Target, a HeH/LEM domain protein from Acinetobacter (possibly just one domain of it): MKIIYAKNGEKVEEGGRVHNPDYYDKPIKGAESVLIYGCYPKIVADYEALGVKPKTLKSSIKSLSVKLEVGITPELQKVIDDAKAECEKVVAENTQLKADLEASRAEFETRTKELGTQLEDVSQELVVVKGEHTAFLNDVEAMHARINELQPKTTEAKAKK

Starting design, an 86-residue minibinder: SNNLSPAEQEEKLRAILQKMRELERKARRALKEGGDTDPLFEEAEKILEEIEALAMAALGNPEMIRRLFFAAPYNDQIFEIIIEAQ

Structure prediction before any mutation:
């Protein structure tokens, strides 16, 4: 059973029983879904105690539109209609920008991971090159030692005789 | 039709926008760190009342009405943040 809390005169979504929160006494048992138009912490807490988490809705655009209906001229109505249309466009653009931002963040994370892998690969290559350099230095040392072995000894070596 | 000049209307709009920026900061802090959201809801509702009052005082100024319809979605974004922090 869907329960909606909204003051008289508010435009609310269809479906469910609408109750005025000004007359609220206690939560309705058996509620499966609760939708609250406005801020009513006691109603929220009461339903949370029953294991149902209410959804709270606010609409400043709707509230402003309703307030203005009383004094509206045709010229003002056109301004309001144009502003609503422009606001809807801006909201849609904002939604798209948020999606673009998330995609960019995901790409950044991927690129960062790729760079980390490249850094590790280069680090490993450095280890290999350093090892090869050490091996070369050892070869040079061995050649120097062999050259030293082949050099003629001084007269002391000849003296044996 | 109130006694507000166009300059006074502009000043009130600037004050409303300032209040919204401060409330957004509080709401984002509450979302990150937790805290009591009831005062934040009350502030957002008072800001809406100020937007509505300025709109009623500016019925002869269609450009101000247009600007207030852009302020309302910002206040709704703040409400969404407060609800998420709840």

The site lay mostly along the target's helices from Ser60 to Val91, rich in leucine, isoleucine and valine. Beside them sat a strand carrying Lys55 to Leu57 and a short loop at Lys58 and Ser59. All structures and outcomes here are computed predictions, and none has been checked by experiment.

The starting design, which had no reliable bound position, served as the reference. The first trial changed Ala55 to Trp in the binder's second helix and Phe69 to Tyr in its third. Predicted binding was weaker. The variant had no dependable placement either, so contacts could not explain why.

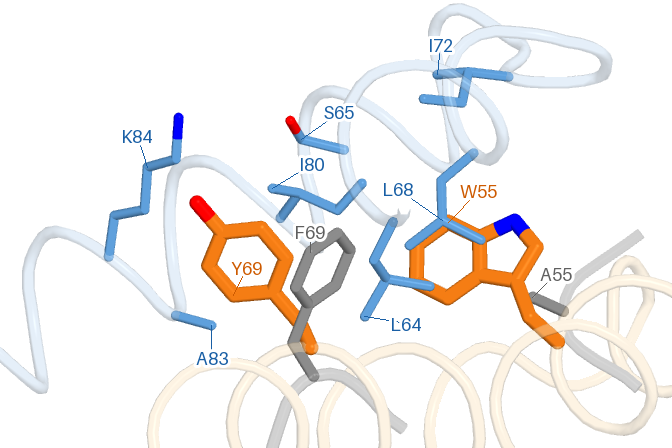
Ala55 to Trp and Phe69 to Tyr near target Leu64, Leu68 and Ile80, with old side chains gray, new ones orange and target residues blue. Only one of the repeated predictions is pictured each time, with dashes for its possible hydrogen bonds; the text counts only contacts that most of the models share.

The second trial changed the same residues, Ala55 to Lys and Phe69 to Val. Computed binding went down, again without a trustworthy interface to interpret.

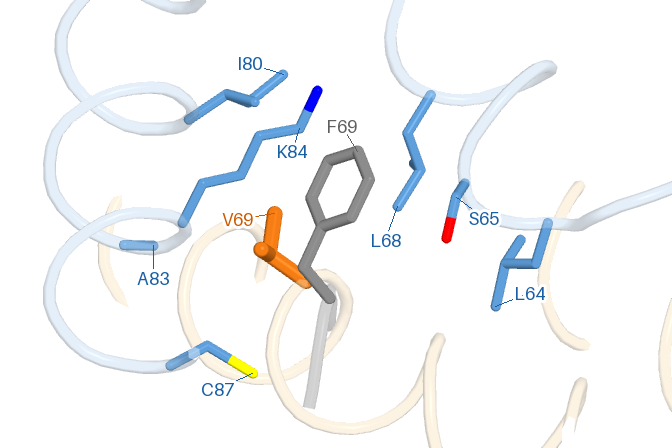
Phe69 to Val, with target Leu68, Ile80 and Ala83.

The third trial paired Phe41 to Trp, in the second helix, with Phe69 to Ile. Neither old residue had reliable contacts. The pair was predicted to strengthen binding and became the reference. Trp41 lay against target Lys55, Thr56 and Leu57, while Ile69 met target Ile80, Ala83 and Lys84. A broad ring on the strand and a branched hydrocarbon on the helix may together have anchored the binder.

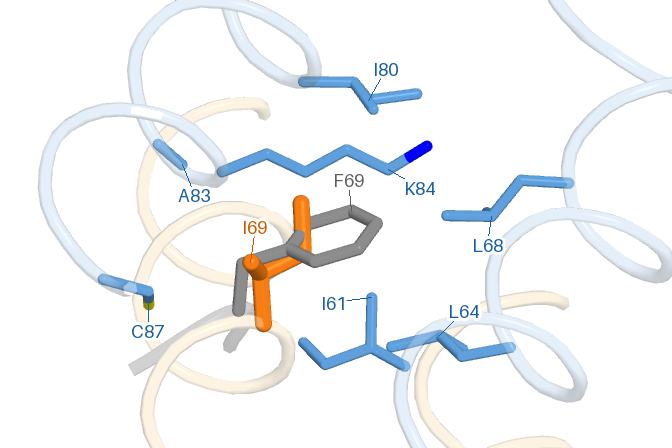
Phe69 to Ile, with target Ile80, Ala83 and Lys84.

Next came Asp38 to Glu, Pro73 to Phe and Phe79 to Lys. Asp38 had formed a salt bridge with target Lys55, Pro73 had touched target Cys87 and Val91, and Phe79 had rested on target Leu57. Computed binding went up, and all three swaps were kept. Phe73 extended the proline's reach to target Ile61 and Val90, and Lys79 hydrogen-bonded to target Ser60, although Glu38 lacked the salt bridge. Better coverage of the greasy patch and the new hydrogen bond plausibly outweighed that loss.

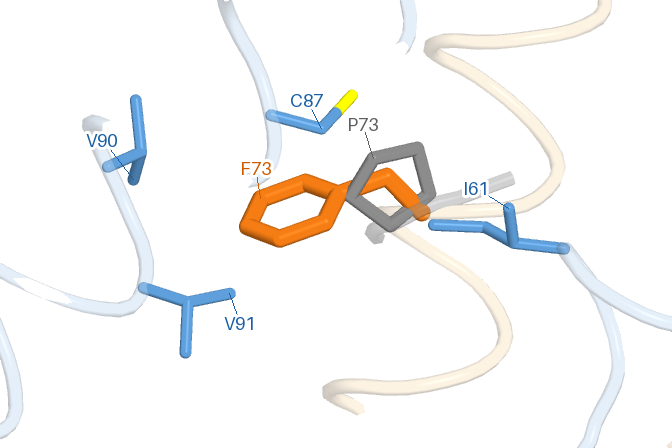
Pro73 to Phe, with target Ile61, Cys87, Val90 and Val91, the old binder superimposed on the new pose.

The fifth trial made the swaps Leu48 to His and Lys79 to Asn. Both old residues had contacted target Ser60. This was predicted to diminish binding. His48 hydrogen-bonded to target Ser60 and Ser63, but Asn79 only grazed target Lys58. Asparagine may have been too short, and burying a polar histidine can cost more than its hydrogen bonds repay.

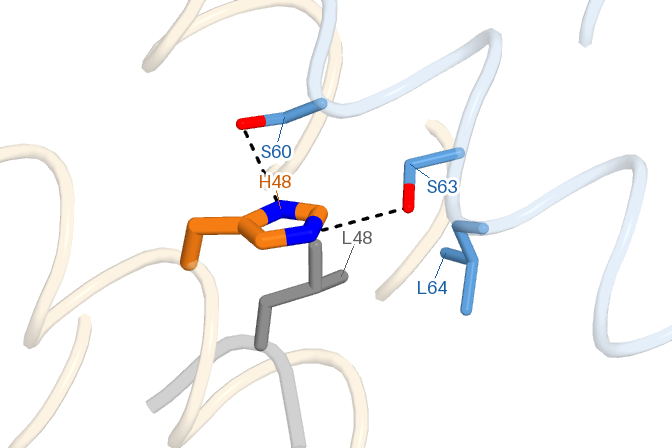
Leu48 to His, with target Ser60, Ser63 and Leu64.

The sixth trial changed Arg66 to Leu and Ala72 to Arg, both in the third helix. Arg66 had only brushed target Val79 and Ala83, whereas Ala72 had sat against target Ser60 and Ile61. Predicted binding was far weaker. The binder lost its reliable placement, perhaps because a long, charged arginine could not fit the alanine's space, though the swap at 66 may have contributed.

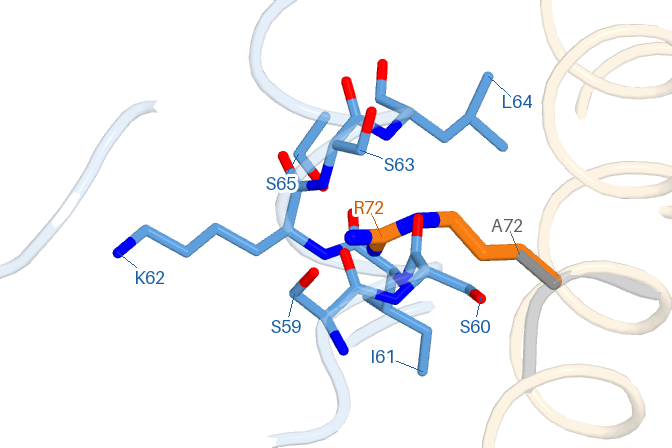
Ala72 to Arg, superimposed on the earlier pose, with target Ser60, Ile61 and Leu64.

The seventh trial combined Gln18 to Glu with Pro62 to Phe. Gln18, in the first helix, had no lasting target contact, and Pro62, in the third, had skimmed target Glu75 and Val79. Computed binding rose sharply, making this the reference. Phe62 settled against target Glu75, Leu76 and Val79, and binder Glu38 and Trp41 both engaged target Lys55. Since Glu18 stayed off the interface, the ring covering nonpolar surface was the likelier cause.

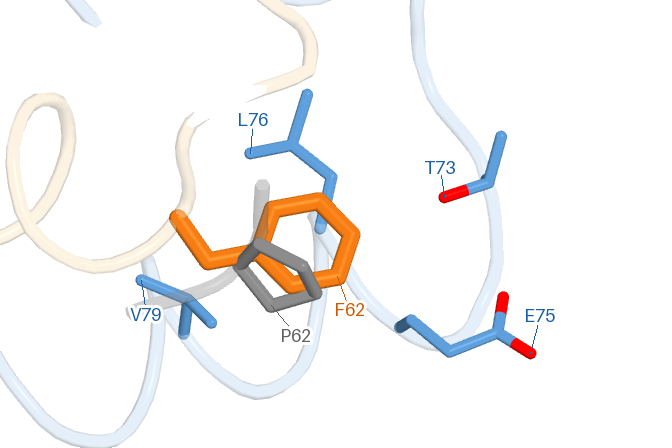
Pro62 to Phe, with target Glu75, Leu76 and Val79.

The eighth trial shortened two side chains, Leu48 to Val and Arg66 to Ala. The leucine had leaned on target Ser60, and the arginine had remained marginal. The swaps were predicted to weaken binding greatly. Both replacements kept similar contacts, but binder Phe70 lost target Ala83 and Phe73 lost target Val90. The longer residues may have supported neighboring packing, though the contacts explained little of so large a drop.

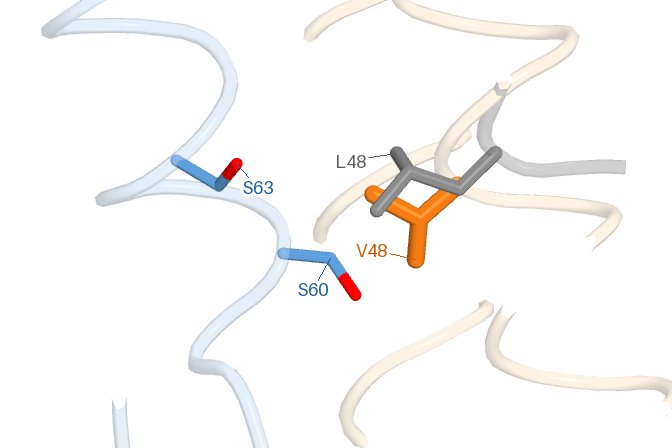
Leu48 to Val, with target Ser60 and Ser63.

The ninth trial brought Glu52 to Lys, Ile65 to Phe and Lys79 to Phe. On the target, Glu52 had hydrogen-bonded to Ser63 and touched Leu64 and Lys67, Ile65 had met Leu68 and Leu76, and Lys79 had bonded to Ser60. Computed binding fell steeply. Lys52 kept its predecessor's contacts and Phe65 added target Ile80, but Phe79 could not make the hydrogen bond, and Glu38 lost its salt bridge. Placing a positive charge beside target Lys67 probably hurt too.

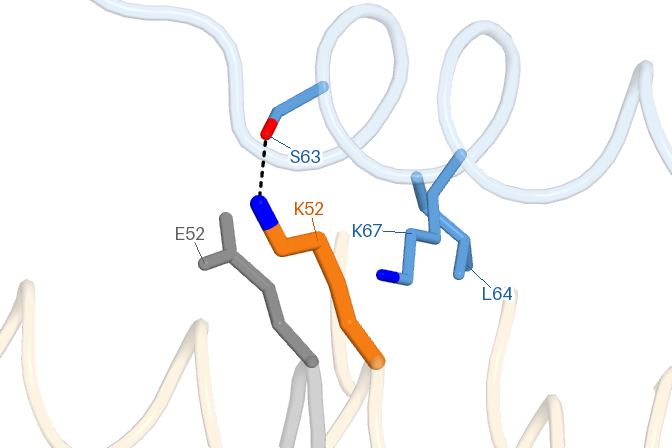
Glu52 to Lys, with target Ser63, Leu64 and Lys67.

In the tenth trial, the swaps were Trp41 to Phe and Met56 to Gln. Trp41 had spanned target Lys55 to Leu57, and Met56 had lain along target Lys67. Predicted binding was weaker. Phe41 reached only Lys55, Gln56 hydrogen-bonded to the backbone of Lys67, and binder Lys79 let go of target Ser60. The new bond apparently did not compensate for these losses.

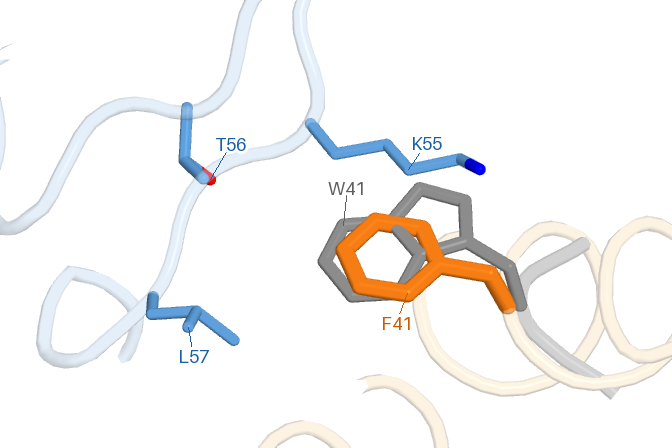
Trp41 to Phe, with target Lys55, Thr56 and Leu57.

The eleventh trial changed Phe73 to Asn and Lys79 to Leu. Phe73 had covered target Ile61, Cys87, Val90 and Val91, while Lys79 had bonded to target Ser60. Computed binding went down a long way. Asn73 lost both valines, Leu79 made only glancing contact, and Glu38's salt bridge disappeared. A polar group on the greasy patch and a greasy one beside the serine likely suited neither spot.

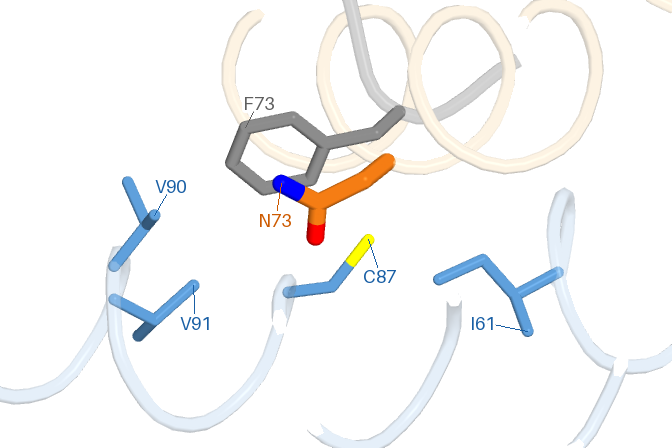
Phe73 to Asn, with target Ile61, Cys87, Val90 and Val91.

The twelfth trial restored two starting residues, Phe62 to Pro and Ile69 to Phe. Phe62 had covered target Glu75, Leu76 and Val79, and Ile69 had touched target Ile80 and Ala83. The reversal was predicted to diminish binding substantially. Pro62 retained only Val79. Phe69 reached more of the target, including Ile61, Leu64 and Leu68, yet binder Glu38 and Trp41 lost target Lys55. Its bulk may have shifted the binder, though losing the ring at 62 could also account for the drop.

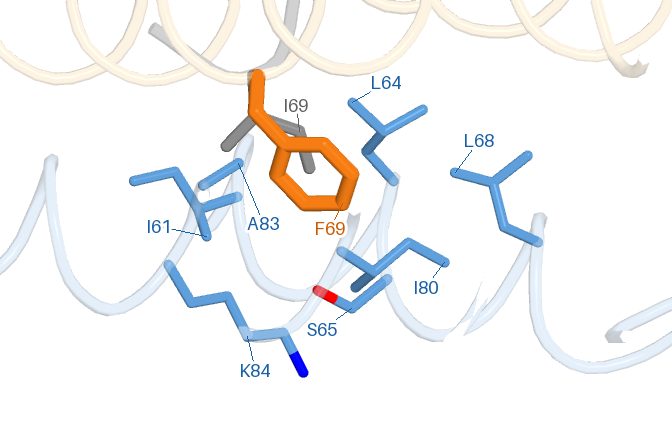
Ile69 to Phe, with target Ile61, Leu64, Leu68, Ile80 and Ala83.

The thirteenth trial made the swaps Phe73 to Ile, Asp76 to Glu and Lys79 to Arg. Phe73 had covered the valine patch, Lys79 had bonded to target Ser60, and Asp76 had hydrogen-bonded to that serine and to the backbone of target Ser59 and Ser60. Predicted binding was much weaker. Ile73 missed both valines, Arg79 lost the hydrogen bond, and Glu76 kept a bond to Ser60 but moved its backbone bonding to target Lys58. Binder Ala72 and Asn75 also lost Ser60, suggesting that this polar cluster depended on exact side-chain length and shape.

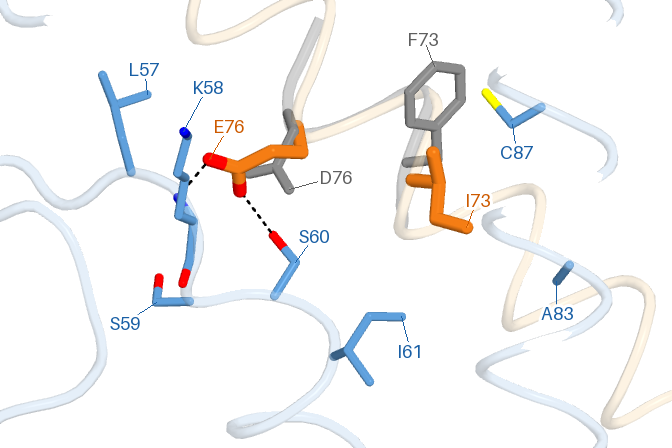
Asp76 to Glu and Phe73 to Ile, with target Lys58, Ser59, Ser60, Ile61 and Cys87.

The fourteenth trial paired Trp41 to Phe with Phe62 to Met. The old rings had rested on the target's strand and its Glu75 to Val79 stretch, respectively. Computed binding declined. Met62 kept the same partners, Phe41 missed target Leu57, and binder Lys79 switched from target Ser60 to Thr56. The smaller ring and more flexible methionine may have fitted less snugly.

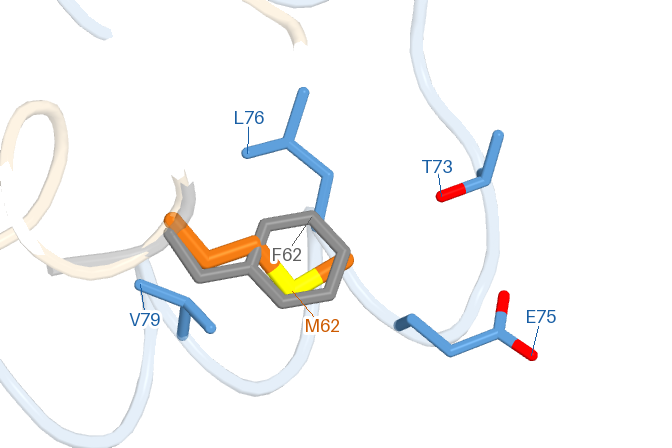
Phe62 to Met, with target Glu75, Leu76 and Val79.

The fifteenth trial combined Trp41 to Phe, Phe62 to Pro and Lys79 to Met, replacing the residues on the target's strand, Leu76 and Ser60, respectively. Together they were predicted to weaken binding severely. Phe41 had no lasting contact, Pro62 and Met79 only brushed the target, and binder Ile83 lost target Leu35. Several separate footholds seem to have loosened at once.

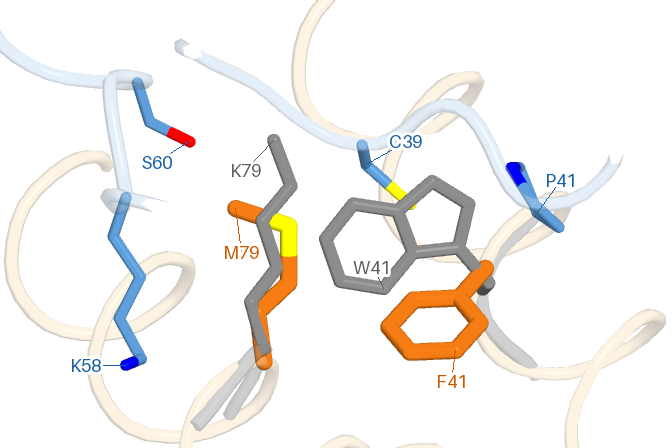
Trp41 to Phe and Lys79 to Met, with target Cys39, Pro41, Lys58 and Ser60, the old binder superimposed on the new pose.

The best design overall came from the seventh trial, with a confidently modelled interface and far stronger predicted binding than the start. It carried Gln18 to Glu, Asp38 to Glu, Phe41 to Trp, Pro62 to Phe, Phe69 to Ile, Pro73 to Phe and Phe79 to Lys.

Final design: SNNLSPAEQEEKLRAILEKMRELERKARRALKEGGDTEPLWEEAEKILEEIEALAMAALGNFEMIRRLIFAAFYNDQIKEIIIEAQ

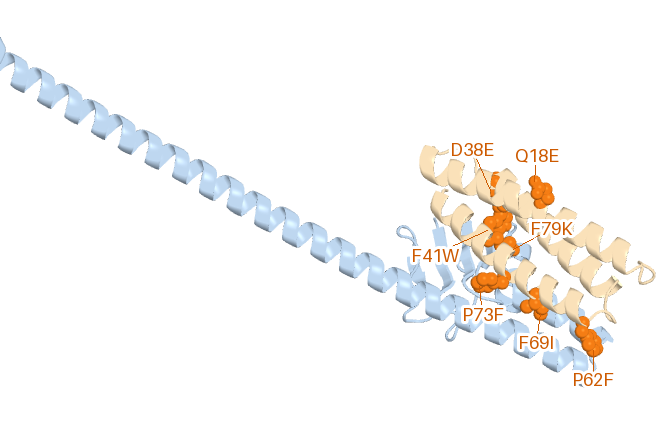
The final complex, with the target pale blue, the binder pale orange and side chains that differ from the start as orange spheres.

The predictions favored a nonpolar face on the binder's third helix: Phe62 over target Leu76 and Val79, Phe73 over target Val90 and Val91, and Ile65, Ile69 and Phe70 between them. Around target Ser60, they favored small Ala72, Leu48, and hydrogen bonds from Asn75, Asp76 and Lys79. On the second helix, the preferred design placed Trp41 across the target's strand and acidic Glu38 and Glu52 near target Lys55 and Lys67.

Because swaps always came in groups, each preference remains an inference. The predictions argued against smaller side chains at binder positions 41, 62 and 73, bulk at 72, a positive charge at 52, and replacing Asp76 or Lys79, even with similar chemistry. Arg66 also looked worth keeping despite its faint contact, and extra contacts or hydrogen bonds did not by themselves assure stronger computed binding.